A nanobody against a Cro/CI family regulator

The binder covers a largely helical surface of a Cro/CI family transcriptional regulator from Burkholderiales, reaching from the first helices to a later helix and the loop that follows it.

Target sequence: MEKLLAYLNSLQKAPRQRFVERCNTSEAYLRKAISKGQRLGESLCIKVDRESGGAVRCEDLRPDVDWAYLRDAPLPQAMQEVAHG

Starting nanobody: QVQLVESGGGLAKPGGSLRLSCVATGTISTILLMGWYRQAPGKDRELVAEISISGSIFYADSVKGRFTISRDDAKNAVYLQMSDLKSEDTAVYYCNIIVLRDRGGLRIPEDYWGQGTRVTVSS

Backbone model:
Amino acid sequence: MEKLLAYLNSLQKAPRQRFVERCNTSEAYLRKAISKGQRLGESLCIKVDRESGGAVRCEDLRPDVDWAYLRDAPLPQAMQEVAHG
Amino acid sequence: QVQLVESGGGLAKPGGSLRLSCVATGTISTILLMGWYRQAPGKDRELVAEISISGSIFYADSVKGRFTISRDDAKNAVYLQMSDLKSEDTAVYYCNIIVLRDRGGLRIPEDYWGQGTRVTVSS
Repeated sequence: MEKLLAYLNSLQKAPRQRFVERCNTSEAYLRKAISKGQRLGESLCIKVDRESGGAVRCEDLRPDVDWAYLRDAPLPQAMQEVAHG
Repeated sequence: QVQLVESGGGLAKPGGSLRLSCVATGTISTILLMGWYRQAPGKDRELVAEISISGSIFYADSVKGRFTISRDDAKNAVYLQMSDLKSEDTAVYYCNIIVLRDRGGLRIPEDYWGQGTRVTVSS
């Protein structure tokens, strides 16, 4: 959470607003979670990692989740163009 | 050191088209955002369009449906296709990028700006 706080504080107001919108969250929610030590949901962790370009990693936010396994797991189907609901 | 080179500005008639290009050079790691701002005489600089590292796009309401932004990460370039140009589009257009920089063990976003390219729309 310390990296997330530093990242949020380093953005100018307008890019920060659009960053939280791309994550489908709010600055108020993120700052409250940081202040209260609340865990972020896994989906939000992924969005923060992606939208920060890896400056804030899923591992930084939820070290209790085995992200390394998910990153290294092979795709389970014949192709990457098929999405099963 | 990051340098932005803008091109594609100039004179257009109402209803015309222009394509702006901006290429970033230098020591570049991760580009989080690429975008275009504009400033007309006597007015504040305003965001026109931006495209994020994930491909998400924002347009100002005044240009929706007329302008298209795109990025080419292999070339570190951002483009603005301007169509159906209007006199109110007359401004200096600035390329802006936000790059992640390593600072004290943290990856910190930093802004870089082009020098601007003038677009004039008049009959």

Numbering runs sequentially along each chain, without an antibody scheme. All structures and binding effects here are computed, not measured. Mutations are always in the binder, and each mutant is compared with the parent sequence, the best design so far.

We begin in CDR3 with L to T at position 100 and I to V at position 108. L100 rests against target G53 and A55, and I108 against target S10. On this prediction, the pair would make binding much weaker. No reliable pose emerges. Both side chains shrink, so lost nonpolar contact is a plausible cause.

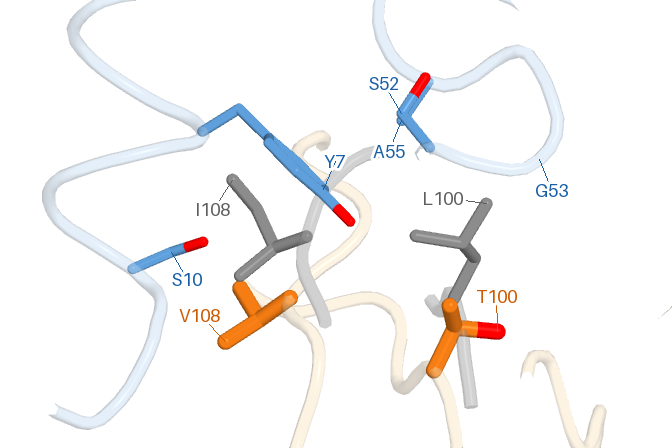
L100T and I108V near target S10, G53 and A55, with old side chains gray, new ones orange and target residues blue. The close-ups each come from a single predicted structure, whose polar contacts are dashed; the text goes by what most predictions agree on, which may be fewer bonds.

Next come L to P at position 100, over target G53 and A55, and D to E at position 111, which grazes target Q12. The modelled interaction loses a great deal of strength, and the pose is uncertain. Proline may distort CDR3, though the two effects cannot be separated.

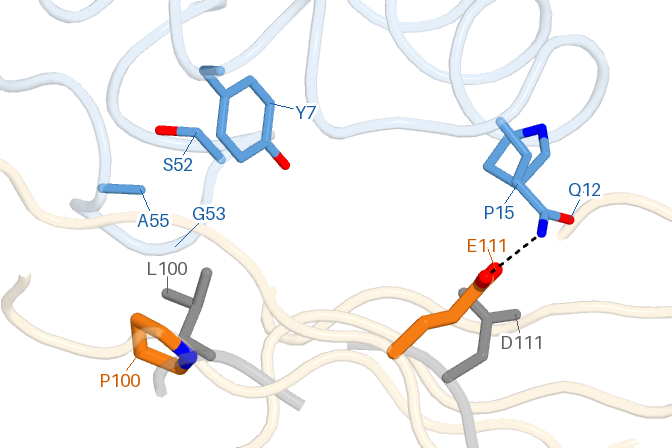
L100P and D111E near target Q12, P15, G53 and A55.

Now take L to I at position 100, at that same target loop, with P to V at position 109, which lies against target Y7, S10 and L11. At a first pass, the pair seems to hurt predicted binding, and no dependable pose results. Leucine's shape may matter at 100, but it has never been replaced alone.

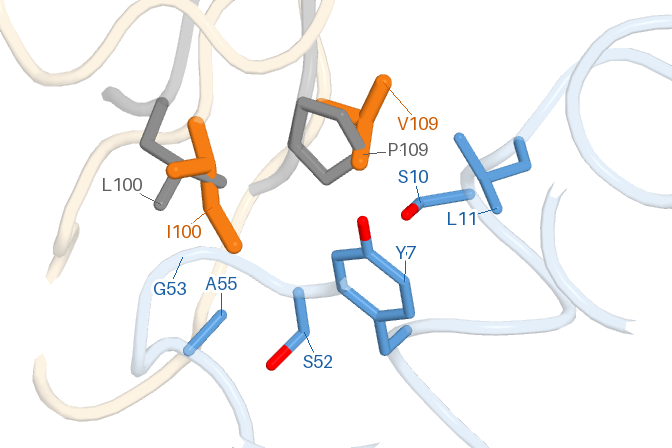
P109V and L100I near target Y7, S10, G53 and A55, overlaid on the parent's pose.

In CDR1, L to T at position 32 replaces a side chain pressed against target Y7 and S52. We'd expect binding to be stronger than the parent's. T32 only brushes target Y7, E51, S52 and G53, but hydrogen bonds appear from binder Y37 to target R18 and from binder S52 to target E51. The smaller residue probably lets the surfaces settle together. This mutant becomes the parent sequence.

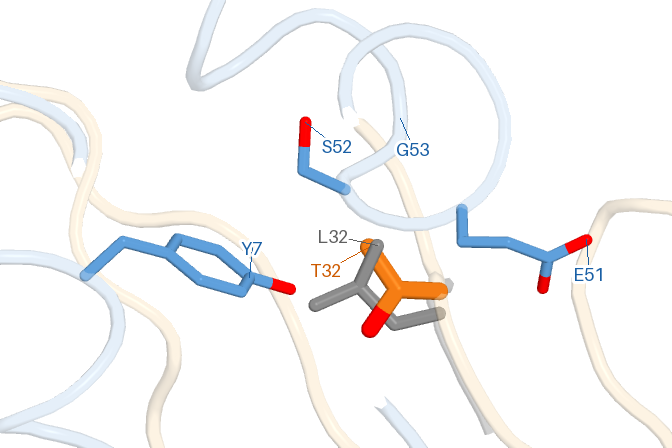
L32T near target Y7, E51, S52 and G53.

In CDR2, consider S to G at positions 52 and 54. These serines touch target R22 and R50 respectively, and both hydrogen-bond to target E51. The prediction is a far poorer binder. The glycines keep only faint contacts and neither bond, and they may also loosen the loop.

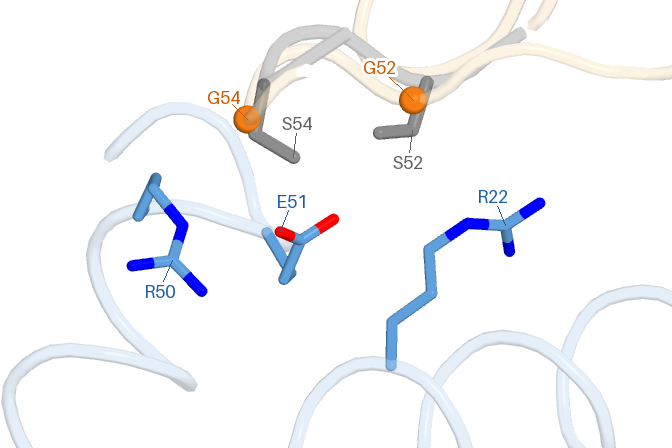
S52G and S54G near target R22, R50 and E51.

S to I at position 56 comes with D to Q at position 111. The old residues only skim target R22 and Q12, respectively. On this prediction, binding would be stronger. I56 lies against R22, while Q111 lightly touches target Q12 and P15. Arginine's hydrocarbon stem may suit isoleucine, though removing the charge at 111 could also contribute. Both mutations enter the parent sequence.

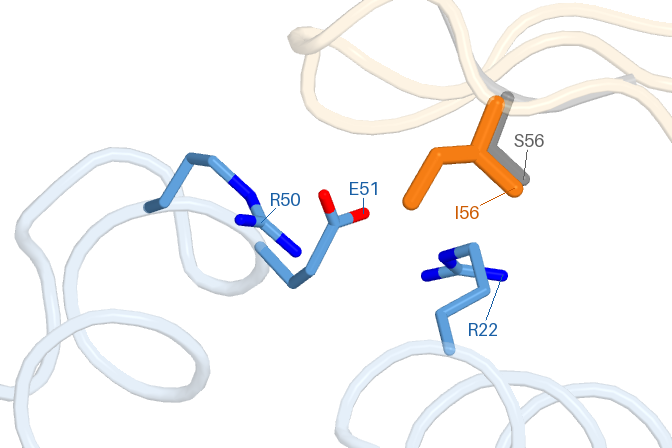
S56I near target R22, R50 and E51.

S to Y at position 52 changes the serine that contacts target R22 and bonds to target E51. The computed interaction weakens sharply, and the binder has no reliable placement. An aromatic ring is probably too large for this spot.

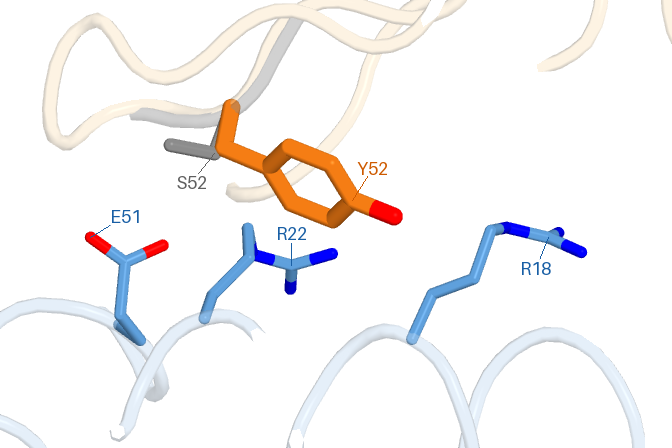
S52Y near target R18, R22 and E51, overlaid on the parent's pose.

E to L at position 50 accompanies I to L at position 53. Binder E50 forms salt bridges with target R18 and R22, and I53 leans on target E51. The pair seems to hurt predicted binding badly, leaving the pose unresolved. Removing the negative charge between two arginines is the likelier cause, although it is not isolated.

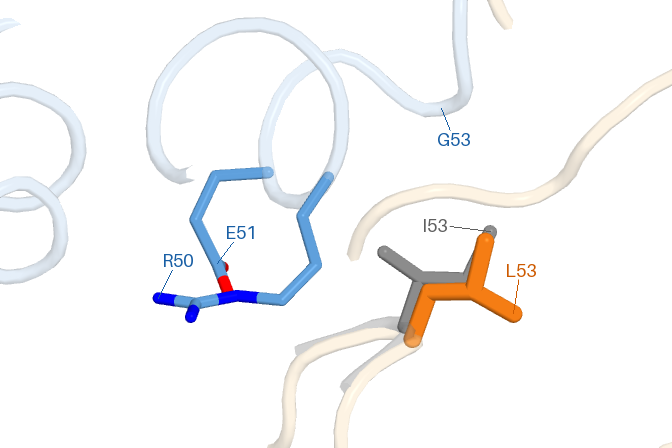
I53L near target R50, E51 and G53, overlaid on the parent's pose.

With I to T at position 53 and I to P at position 56, we change the residues against target E51 and R22. We'd expect much weaker binding, and no trustworthy pose is found. Threonine offers less nonpolar surface, and proline may bend CDR2 unfavorably.

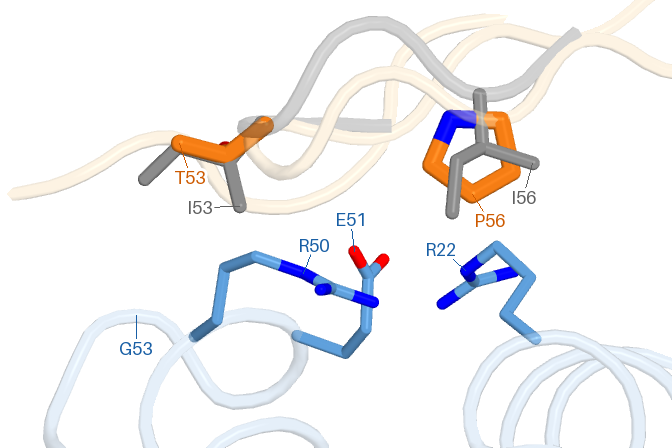
I53T and I56P near target R22, R50 and E51, overlaid on the parent's pose.

P to A at position 109 alters the contact with target Y7, S10 and L11. Predicted binding is likely on par with the parent's. A109 keeps all three neighbors and adds a backbone hydrogen bond to S10. Binder L100 and L106 gain contacts, while I53 leaves target E51. The proline ring appears dispensable, but the parent stays unchanged.

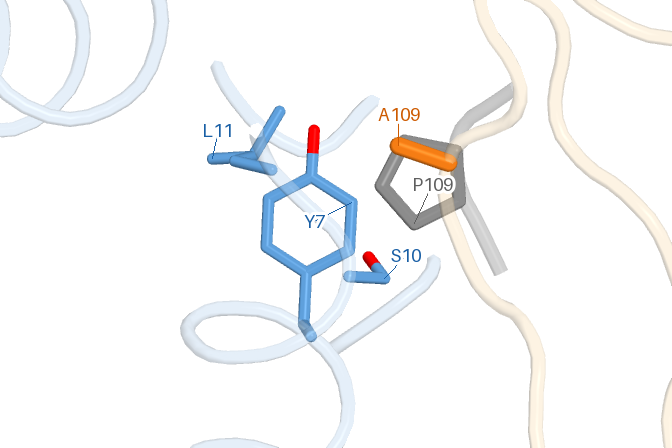
P109A near target Y7, S10 and L11.

T to Q at position 32 replaces the threonine lightly touching target Y7, E51, S52 and G53. On this prediction, binding would be far weaker. Yet Q32 hydrogen-bonds to Y7 and sits against both Y7 and target S52, while binder I53 shifts from target E51 to G53. The contacts alone do not explain the loss. Like leucine, glutamine may take up too much room.

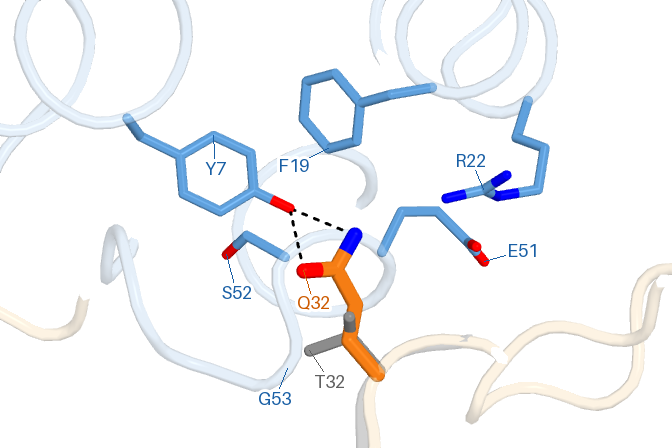
T32Q near target Y7, E51, S52 and G53.

S to D at position 54 is paired with I to Y at position 56. Binder S54 touches target R50 and bonds to target E51, and I56 covers target R22. The modelled interaction loses much of its strength, with no settled pose. Aspartate may repel E51, or tyrosine may crowd R22.

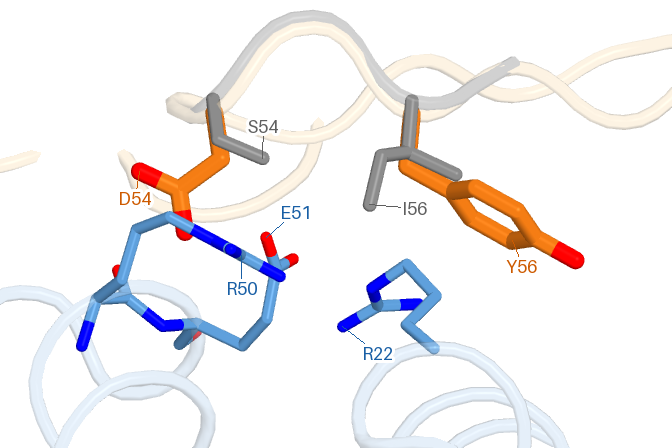
S54D and I56Y near target R22, R50 and E51, overlaid on the parent's pose.

Consider F to L at position 58 and I to L at position 108. F58 has no consistent target contact, and I108 now just grazes target A6 and S10. The pair seems to help predicted binding. L58 reaches target R18, L108 rests on A6, and binder L106 regains target K3. Better nonpolar fit at either site could be responsible. Both mutations join the parent sequence.

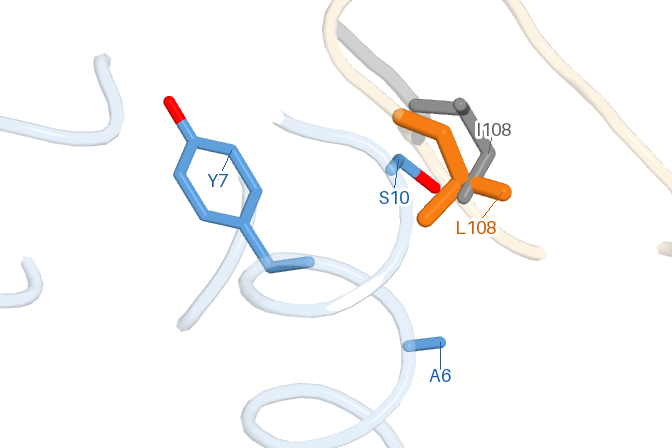
I108L near target A6, Y7 and S10.

L to I at position 33 comes with I to M at position 53. L33 brushes target R22, and I53 contacts target E51. We'd expect binding on par with the parent's. I33 sits more firmly against R22 and M53 moves to target G53, but binder S52 loses its R22 contact and E51 bond. Gains and losses may cancel, and the parent is kept.

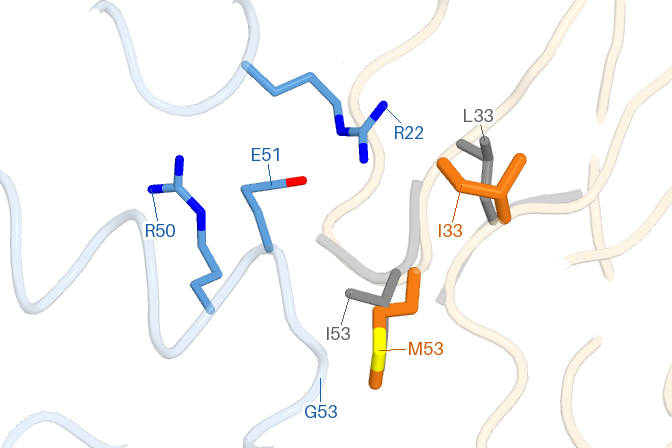
L33I and I53M near target R22, R50, E51 and G53.

S to R at position 54 and L to V at position 108 change the serine beside target R50 and E51 and the leucine on target A6. The result is likely a much poorer binder in the model. R54 touches both neighbors but brings a positive charge close to R50. V108 shifts to target S10, and binder L106 loses target K3. Repulsion and reduced packing may both contribute.

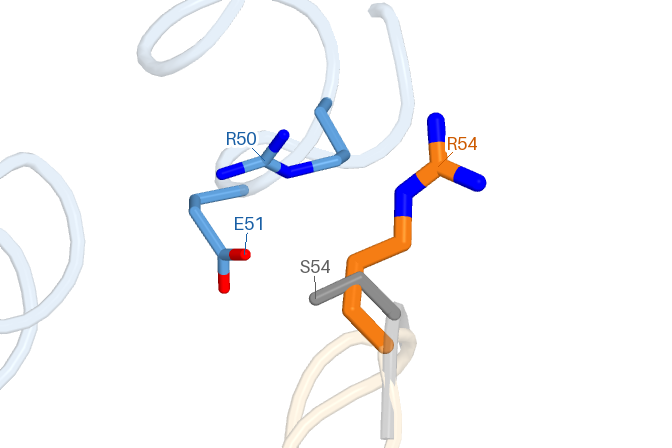
S54R near target R50 and E51.

Take S to N at position 52, beside target R22 and E51, with R to F at position 107, against target A55. On this prediction, binding would be much weaker. N52 keeps the E51 bond and F107 keeps A55, but binder I53 loses its E51 contact, S54 its E51 bond and I56 its R22 contact. The larger asparagine may displace CDR2, though F107 could share the blame.

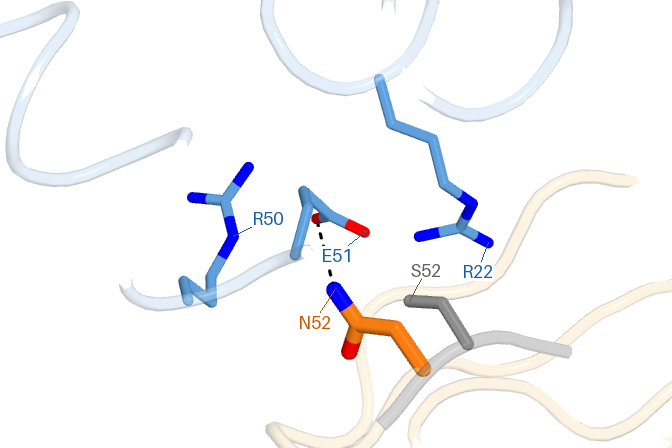
S52N near target R22, R50 and E51.

I to L at position 56 and R to K at position 107 replace the residues against target R22 and A55. The computed interaction keeps the parent's strength. Both contacts survive, and binder S54 adds a hydrogen bond to target R50. Similar chemistry seems sufficient at both sites, and the parent stands.

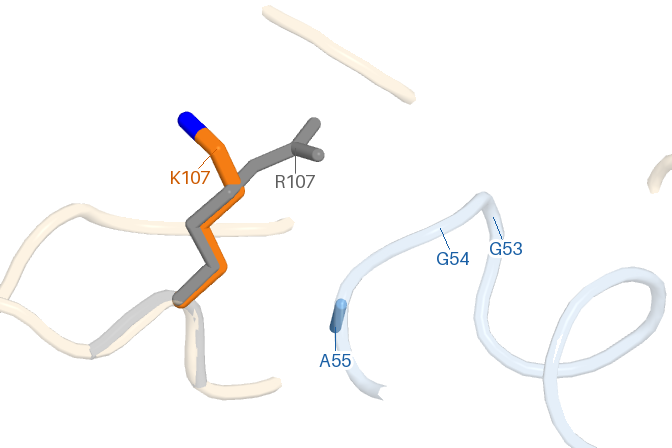
R107K near target G53, G54 and A55.

S to A at position 54 removes the hydroxyl from a residue that touches target R50 and bonds to target E51. The mutation seems neutral for predicted binding and is not adopted. A54 still meets R50 without the bond, suggesting that a small side chain matters more than the hydroxyl.

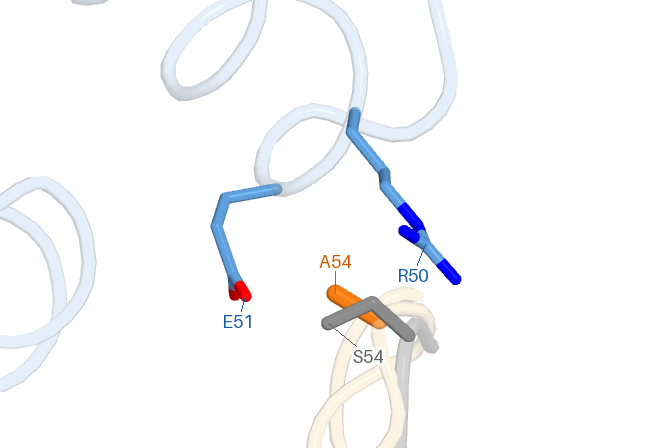
S54A near target R50 and E51.

The best design overall carries L32T, S56I, F58L, I108L and D111Q. It is predicted to bind far better than the starting nanobody, and its modelled interface is confident.

Final sequence: QVQLVESGGGLAKPGGSLRLSCVATGTISTITLMGWYRQAPGKDRELVAEISISGIILYADSVKGRFTISRDDAKNAVYLQMSDLKSEDTAVYYCNIIVLRDRGGLRLPEQYWGQGTRVTVSS

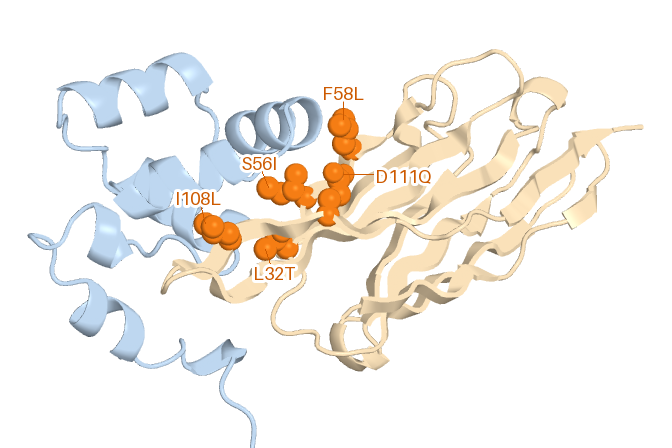
The final complex, with the target pale blue, the binder pale orange and side chains that differ from the start as orange spheres.

What does this target want? The predictions favor an acidic residue at binder position 50, pairing with target R18 and R22. Around it, binder Y37 hydrogen-bonds to R18, while L47, L58 and isoleucine or leucine at 56 supply nonpolar contact with the arginines. Near target R50 and E51, they favor serine at binder 52 and serine or alanine at 54. Beside target Y7, they favor compact threonine at binder 32.

In CDR3, the favored side chains are mostly nonpolar: binder I98 on target P15, L100 on G53 and A55, L106 on K3, L108 on A6, and proline or alanine at 109 against Y7, S10 and L11. Arginine or lysine serves at 107.

The clearest things to avoid, each tested alone, are glutamine at binder 32 and tyrosine at 52. Paired mutations also argue, less directly, against losing E50 or L100, placing either charge at 54, putting glycine at both 52 and 54, or introducing proline at 56.